# Mutating a nanobody against a surface-adhesin protein E-like domain

The target is a surface-adhesin protein E-like domain-containing protein from Enterobacterales.

Target sequence: MKFPLWLMFFLLTGCALKNTTSPDTPAKKPAGLIKLLSDDHAINYADLRMVSMYQGNSHLRRFYTINNYKETKRISSQPPVYVNSSRMINVINCDKNQRSVMGWTLFTKPYAEGDIIYAKPDIGQWESFPPKSIIGMLAQLVCKIPADRLNPEPGQDIRKPLLDN

Starting nanobody, numbered sequentially along the chain: QVQLQESGGGLVQAGGSLRVSCAASGRTISLYNMAWFRQAPGKEREFLAAMGWAGSTDYGDSVRGRFTISRDYAKNSVDLQLDGLRPEDTAVYYCAARLGPMLRRGAESYEYWGQGTQVTVSS

This is the structural model for those sequences.
Amino acid sequence: MKFPLWLMFFLLTGCALKNTTSPDTPAKKPAGLIKLLSDDHAINYADLRMVSMYQGNSHLRRFYTINNYKETKRISSQPPVYVNSSRMINVINCDKNQRSVMGWTLFTKPYAEGDIIYAKPDIGQWESFPPKSIIGMLAQLVCKIPADRLNPEPGQDIRKPLLDN
Amino acid sequence: QVQLQESGGGLVQAGGSLRVSCAASGRTISLYNMAWFRQAPGKEREFLAAMGWAGSTDYGDSVRGRFTISRDYAKNSVDLQLDGLRPEDTAVYYCAARLGPMLRRGAESYEYWGQGTQVTVSS
């Protein structure tokens, strides 16, 4: 009954997805991930377990967000490599209420687990956000942490990605 | 590297429709966020639309509801359907690509660019 209504000719374009392929349940969600939103393509989480300064600046707050993709996508055929999640470095400027994504990593398993596929710095573009947005709520949370209670800023990840060319 | 080539531009009357296409070569675009921009003489480059490699879309406010981005994975291409065209839509239309998980509106975020195709809308 529900299945036929999902068979639009459009691949993955967002009706009530009848091709529910998502590997959403096999992996256990790590403690401390806060679900931010879900759309037809991904479930987005914030990881607030490790909020730190960015480059030693107490007015900049660094934390991860994670996309768990609802459909696995093959990105290499030889060797076969599949993406199931990505992780982004978010930085909030608490003085200007701006956010930037400073880097990202693709992973073979949900929740930023498994092997690293690609990891790249990104061009940090500062963007304002509405105070009553999801990012606005995150900013209030991370900006309230006293600087002396922040976690150490994570070091450079030295693991070799599967696809670095 | 990825090489991008736009086509499908031309002259069209106001209220008309046009489809511009971006063919990619060198690598498949399946990992790339694809975007369309336009630039009229003397104006800043304007973000029109983007489609993420996982299927998410974003549209600029001036074109939301009129323009539609789509991909053809078999042809390794991305198209922009331009409906309800107005004289102010006259511009060179550029295709762009970036690797990564986030859609971006800023042109500086895109690594690869086509050479553009002219769209001219007469009144």
């Amino acid at each position: 009954m529900k299945f036929p209504l999902w068979l639009m000719f459009f691949l993955l374009t967002g009706c009530a997805l009848k091709n529910t392929t998502s590997p959403d349940t096999p992996a256990k969600k790590p403690a401390g991930l806060i679900k931010l939103l879900s759309d037809d393509h991904a479930i987005n989480y914030a990881d607030l377990r490790m909020v730190s300064m960015y480059q030693g600046n107490s007015h900049l707050r660094r934390f991860y967000t994670i996309n768990n993709y609802k459909e696995t996508k093959r990105i290499s055929s030889q060797p076969p490599v599949y993406v199931n999640s990505s992780r982004m470095i978010n930085v909030i400027n608490c003085d200007k209420n701006q956010r930037s994504v400073m880097g990202w990593t693709l992973f073979t398993k949900p929740y930023a687990e498994g092997d690293i596929i690609y990891a790249k710095p990104d061009i940090g573009q500062w963007e304002s956000f509405p105070p009553k947005s999801i990012i606005g709520m995150l900013a209030q949370l991370v900006c309230k942490i006293p600087a002396d209670r922040l976690n150490p800023e994570p070091g450079q990840d030295i693991r070799k990605p599967l696809l670095d060319n | 590297q990825v090489q991008l080539q736009e086509s499908g531009g031309g002259l069209v009357q106001a209220g008309g429709s046009l489809r511009v296409s971006c063919a990619a070569s060198g690598r498949t675009i399946s990992l790339y966020n694809m975007a369309w921009f336009r630039q009229a003489p003397g104006k800043e480059r304007e973000f029109l639309a983007a489609m993420g490699w996982a299927g998410s879309t974003d549209y600029g406010d001036s074109v939301r509801g009129r323009f539609t981005i789509s991909r053809d994975y078999a042809k390794n291409s991305v198209d922009l359907q331009l409906d309800g065209l107005r004289p102010e839509d006259t511009a060179v239309y550029y295709c762009a690509a970036r690797l990564g998980p986030m859609l971006r509106r800023g042109a500086e975020s895109y690594e690869y660019w086509g050479q553009g195709t002219q769209v001219t809308v007469s009144s």

All structures and binding effects described here are computed predictions rather than measurements.

1. The first round makes W53F in the nanobody's CDR2, where Trp53 lies against target Tyr69 and Lys73 and hydrogen-bonds to Lys73 through its backbone. Predicted binding is improved. Phe53 keeps only the Tyr69 contact, while binder Ser56, Leu99 and Arg104 gain contacts with target Asp39, Lys120 and Glu127, respectively, and binder Glu111 loses its salt bridge to Lys120. The smaller ring may let neighboring residues settle more favorably. W53F is carried forward.

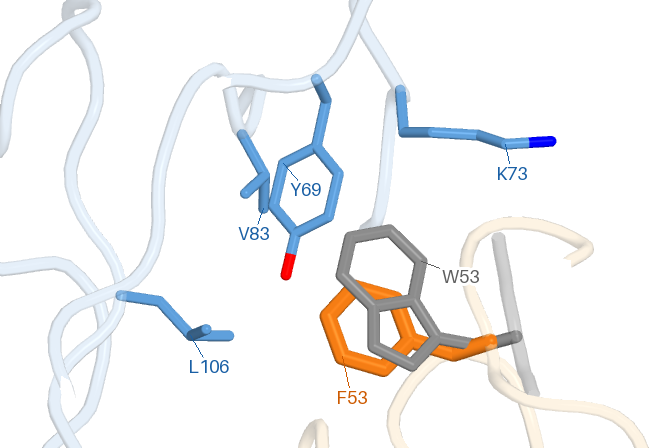
W53F, with the old side chain in gray, the new one in orange, and target Tyr69, Lys73, Val83 and Leu106 in blue. The close-ups each come from a single predicted structure, whose polar contacts are dashed; some don't hold up in repeat predictions, and the text doesn't count them.

2. S30A/L99R changes Ser30 in CDR1, which grazes target Ile75, and Leu99 in CDR3, which rests against target Trp104, Tyr118 and Lys120. Predicted binding is weaker, and the pair is dropped. Ala30 packs against Ile75, but Arg99 gives up leucine's packing and puts a positive charge near Lys120. That is the likelier cost, although the two effects are not separated.

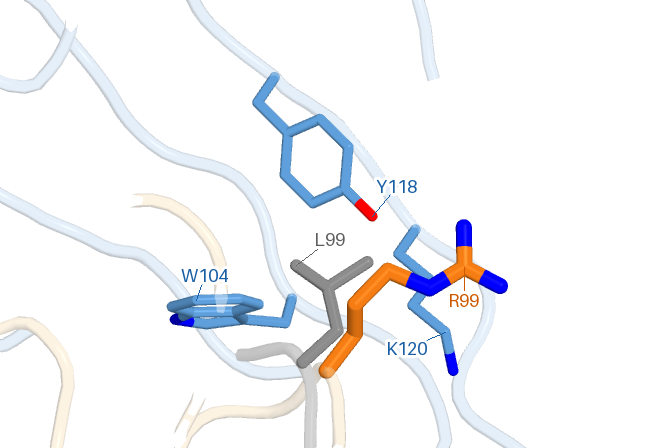
L99R beside target Trp104, Tyr118 and Lys120.

3. S30D/F53W/R104K alters Ser30 near target Ile75, Phe53 on target Tyr69, and CDR3's Arg104, which forms a salt bridge with target Glu127. Predicted affinity decreases. The nanobody shifts: Trp53 stays on Tyr69, Asp30 only brushes target Lys73, and Lys104 lacks the salt bridge. CDR2 also loses hydrogen bonds to target Asp39 and His41, which may contribute.

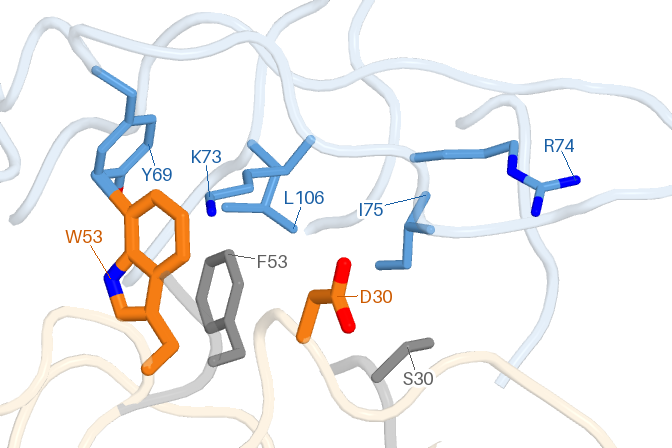
F53W and S30D with target Tyr69, Lys73, Arg74 and Ile75.

4. S30D/F53W/R98K combines the same mutations at positions 30 and 53 with one at Arg98, the CDR3 salt-bridge partner of target Asp122. Computed binding goes down sharply. Lys98 keeps the bridge, and Asp30 and Trp53 meet target Lys73 and Tyr69. The CDR2 bonds to Asp39 and His41 vanish again, and binder Pro101 leaves target Ser86, but these losses do not clearly explain so large a fall.

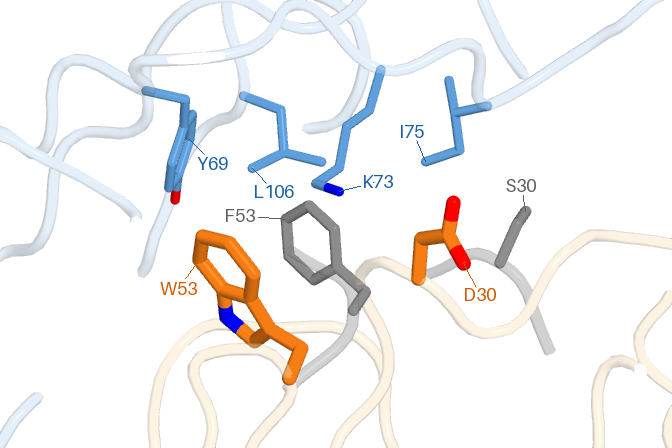
F53W and S30D with target Tyr69, Lys73, Ile75 and Leu106.

5. F53W/S56N/P101D replaces Phe53 on target Tyr69, Ser56, which hydrogen-bonds to target Asp39, and CDR3's Pro101, which sits against target Ser86, Met88 and Trp104. Predicted binding is greatly reduced, and the nanobody cannot be placed reliably. Pressing a carboxylate against methionine and tryptophan is plausibly costly, but any of the mutations could contribute.

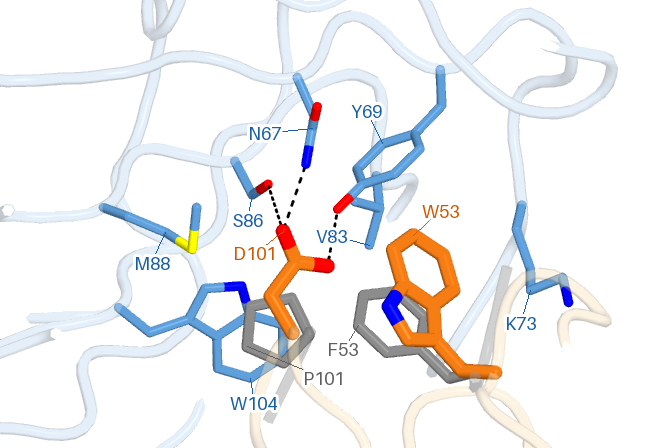
P101D and F53W among target Tyr69, Ser86, Met88 and Trp104.

6. R27V/S56I changes CDR1's Arg27, which has no lasting contact with the target, and CDR2's Ser56, bonded to target Asp39. Predicted binding is much weaker, with no dependable model of the complex. Isoleucine lacks serine's hydroxyl and would be a poor neighbor for aspartate, though the effect of R27V is unknown.

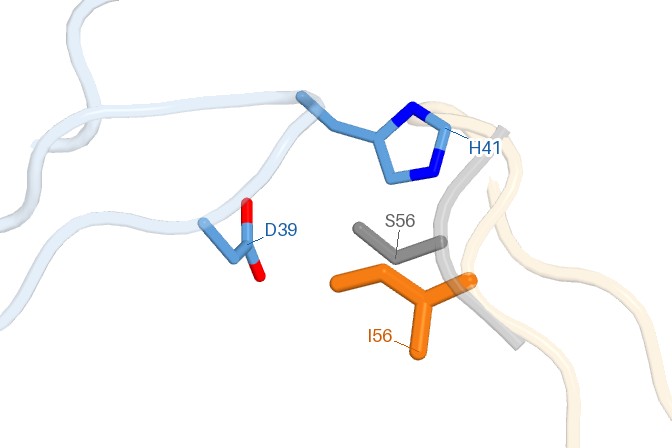
S56I near target Asp39 and His41.

7. In F53W/A54G/E111D, the original Phe53 and Ala54 both touch target Tyr69, the Ala54 backbone bonds to target His41, and Glu111 in CDR3 just reaches target Lys120. Predicted affinity decreases steeply. No reliable binding geometry remains to explain why. Glycine removes a packing methyl group and may also loosen CDR2.

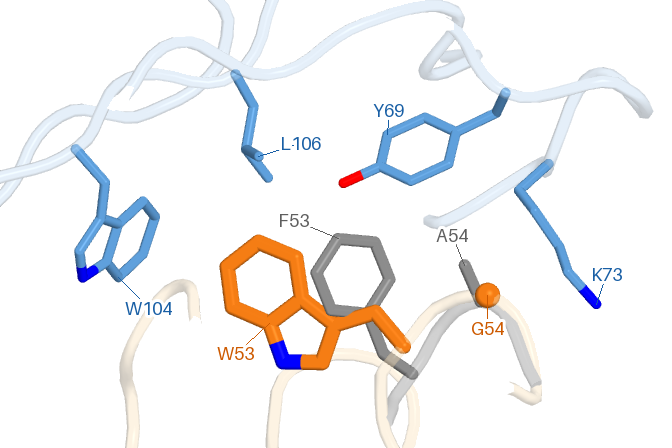
F53W and A54G, with the variant laid onto the earlier design's pose, beside target Tyr69, Lys73, Trp104 and Leu106.

8. L99Y alone replaces the leucine lying against target Trp104, Tyr118 and Lys120. Computed binding goes far down, and the nanobody's placement becomes uncertain. This single mutation shows that position 99 is sensitive. Despite the aromatic neighbors, the site probably cannot accommodate a longer, rigid ring with a polar tip.

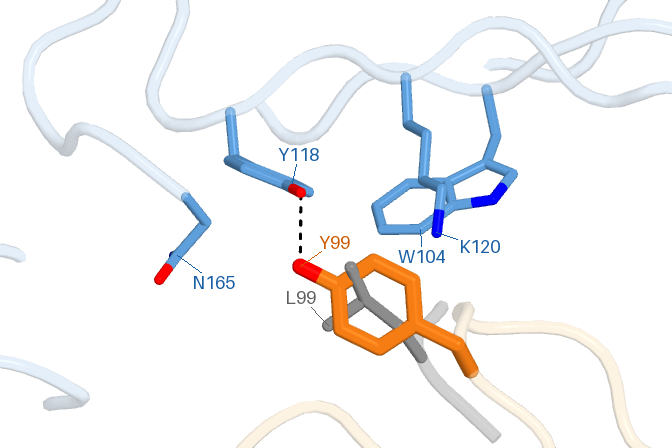
L99Y with target Trp104, Tyr118, Lys120 and Asn165.

9. R98K now appears by itself, at the arginine paired with target Asp122. Predicted binding is essentially unchanged, and the W53F nanobody remains the best design so far. Lys98 makes no persistent contact, so this salt bridge seems dispensable. The fall in round 4 therefore probably reflects the other mutations or their combination with this one.

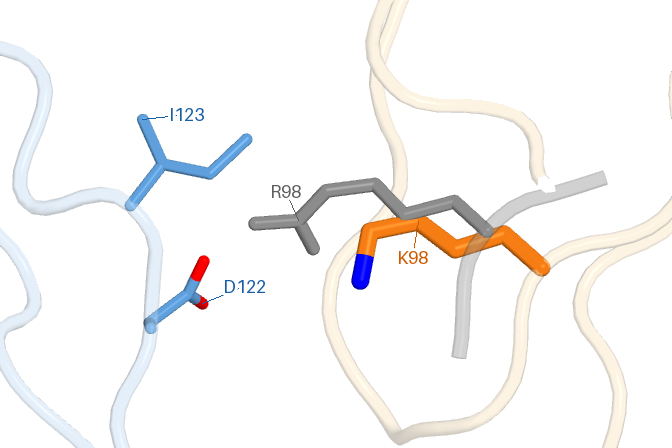
R98K beside target Asp122 and Ile123.

10. G55F/L99V alters CDR2's Gly55, whose backbone bonds to target His41, and Leu99 on the target's Trp104 and Tyr118 patch. Predicted binding is far weaker, and no trustworthy pose emerges. Valine may be too short to fill leucine's place, and phenylalanine may crowd or distort CDR2. This round cannot distinguish the two.

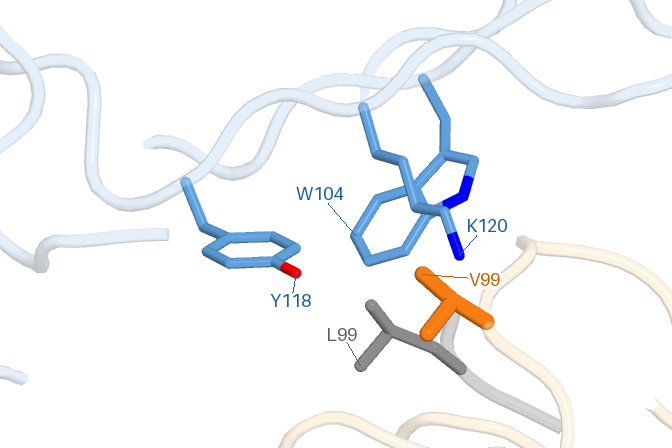
L99V with target Trp104, Tyr118 and Lys120.

11. L31F/F53Q/L99I changes a hydrophobic residue in each CDR: Leu31 on target Ile75 and Leu106, Phe53 on target Tyr69, and Leu99 on target Trp104, Tyr118 and Lys120. Predicted binding is reduced. The nanobody docks differently, with Phe31 against target Leu36, Asn44, Ile134 and Ile135, Gln53 against target Met88, and Ile99 against target Ala42 and Asn67. The original side chains likely help set the orientation together.

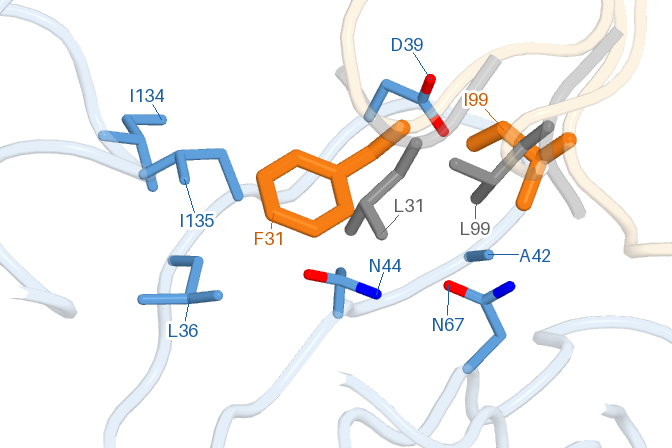
L31F and L99I, with the old binder laid onto the new pose, among target Leu36, Ala42, Asn44, Asn67, Ile134 and Ile135.

12. R27F/P101W puts aromatic rings in place of Arg27, which has no stable partner, and Pro101, seated on target Ser86, Met88 and Trp104. A large decrease in predicted affinity follows, leaving the complex poorly defined. Together with round 5, this suggests that the compact proline is hard to replace, although neither round isolates it.

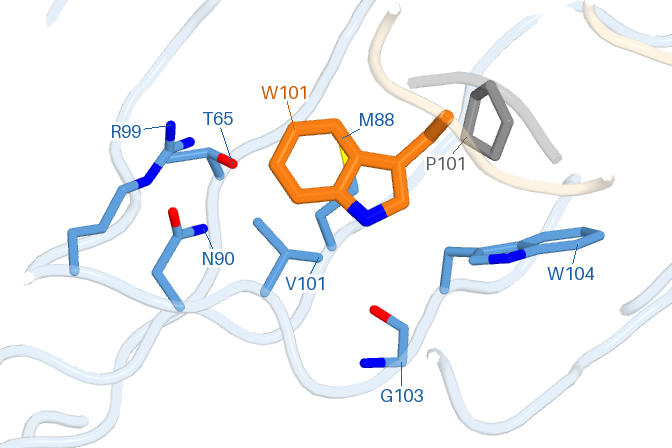
P101W, with the variant laid onto the earlier design's pose, near target Met88, Val101 and Trp104.

13. S30G removes the CDR1 side chain that lightly touches target Ile75. Computed binding goes down. Gly30 still skims Ile75, but the nanobody shifts: target Trp104 meets binder Phe53 instead of Leu99, and the links to target Asp39 and Asp122 are lost. Added loop flexibility may be responsible, since the local contact hardly changes.

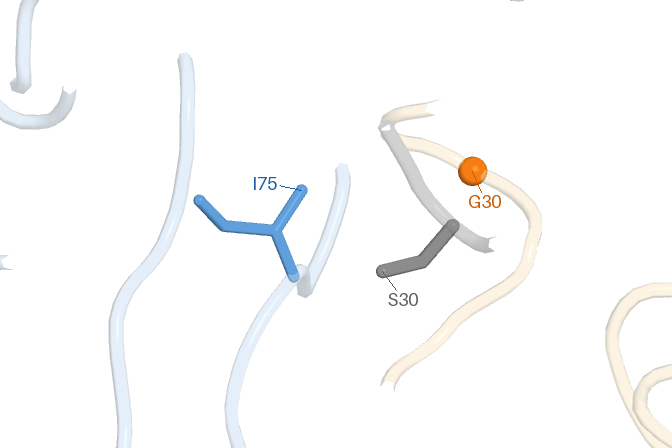
S30G beside target Ile75.

14. T28L/A54D/R104K changes Thr28 in CDR1, which has no regular contact, Ala54, which meets target His41 and Tyr69, and Arg104, paired with target Glu127. Predicted binding is stronger, and all three mutations join W53F. In a shifted pose, Leu28 reaches target Tyr118 and Leu163, while Asp54 and Lys104 preserve their predecessors' contacts. Binder Leu31, Phe53 and Pro101 gain packing with target Tyr118, Trp104 and Ile123, respectively. Broader hydrophobic contact plausibly outweighs lost contacts with target Asp39, Lys120 and Asp122, but no single mutation can take the credit.

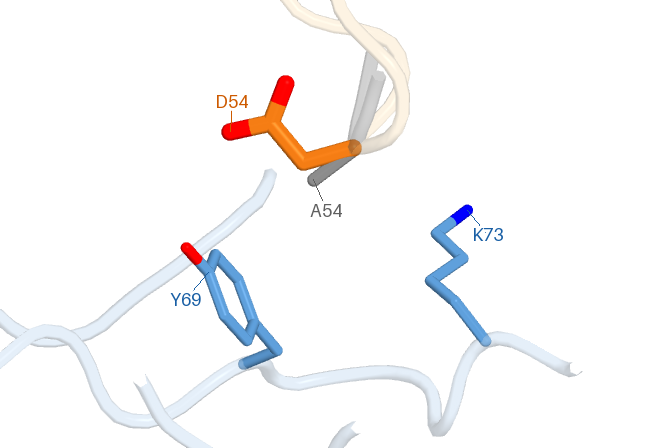
A54D near target Tyr69 and Lys73.

15. S30D/G52A replaces Ser30, now hydrogen-bonded to the backbone of target Ile75, and CDR2's Gly52, which does not consistently touch the target. Predicted affinity increases, and both mutations are kept. Asp30 lies against Ile75 and hydrogen-bonds to the backbone and side chain of target Ser76. Ala52 finds no partner, but the binder's Asp54 backbone gains a bond to target Lys73. Aspartate is a good hydrogen-bond acceptor, and alanine may steady CDR2. S30D made no such bonds in rounds 3 and 4, so any benefit seems to depend on the pose and accompanying mutations.

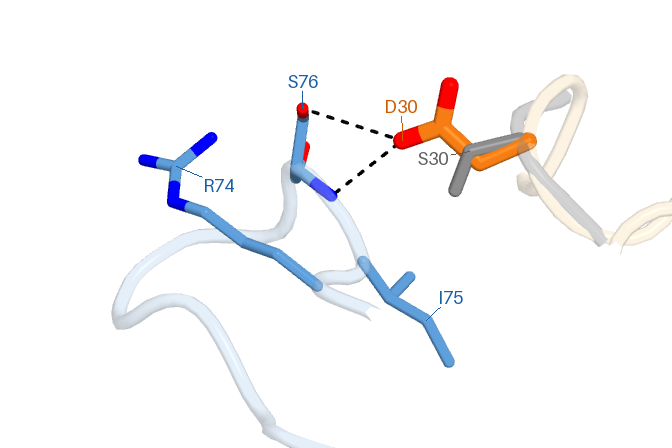
S30D with target Arg74, Ile75 and Ser76.

16. F53W/R98K/G106S changes Phe53, now against target Tyr69, Lys73 and Trp104, plus Arg98 and Gly106 in CDR3, neither steadily engaged. Predicted binding is about unchanged, so the best design so far stands. Trp53 trades Lys73 for target Leu106, while Lys98 and Ser106 remain unengaged. A new hydrogen bond from binder Asp54 to Tyr69 may offset binder Leu99 losing contact with target Tyr118.

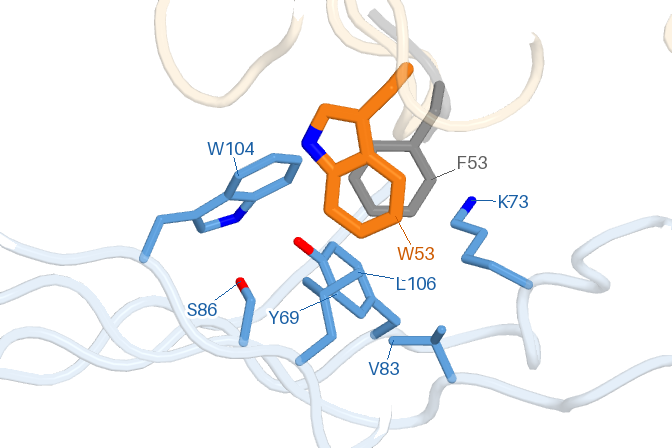
F53W among target Tyr69, Lys73, Trp104 and Leu106.

The best design overall comes from round 15 and carries T28L/S30D/G52A/W53F/A54D/R104K. Its predicted binding is much stronger than that of the starting nanobody, and its interface is modelled with confidence.

Final sequence: QVQLQESGGGLVQAGGSLRVSCAASGRLIDLYNMAWFRQAPGKEREFLAAMAFDGSTDYGDSVRGRFTISRDYAKNSVDLQLDGLRPEDTAVYYCAARLGPMLKRGAESYEYWGQGTQVTVSS

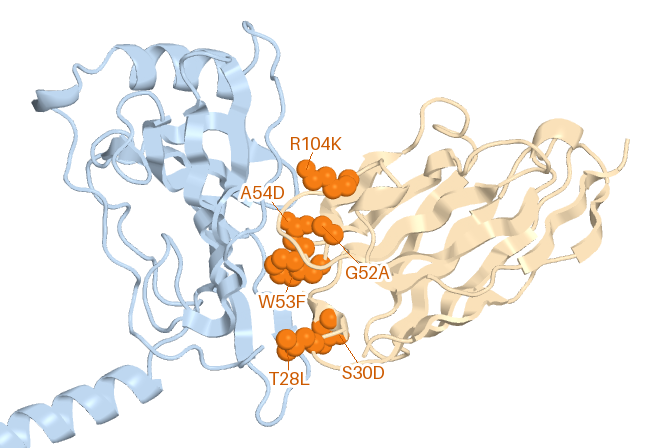
The final complex, with the target in pale blue, the nanobody in pale orange, and side chains that differ from the start as orange spheres.

Against this target, the predictions favor closely fitted hydrophobic side chains over its strands. Binder Leu28 and Leu31 together cover target Ile75, Leu106, Tyr118 and the loop residue Leu163. Binder Leu99 lies on target Trp104, Tyr118 and Lys120, and Pro101 on target Met88 and Trp104. Position 53 suits an aromatic ring against target Tyr69: phenylalanine is preferred in the starting background, though tryptophan is tolerated in a later combination.

Around this core, the favored design has a hydrogen-bond acceptor at position 30 for target Ser76, backbone bonds from position 54 to target His41 and Lys73, and a positive charge at 104 for target Glu127. Binder Arg27 also bonds to the backbone of target Asp164, whereas a salt bridge to target Asp122 appears optional. The predictions most clearly disfavor tyrosine at 99 and glycine at 30. Less certainly, because the mutations came in groups, they argue against other replacements of Leu99, charge or bulk at 101, glycine at 54, and large hydrophobic side chains at 55 or 56.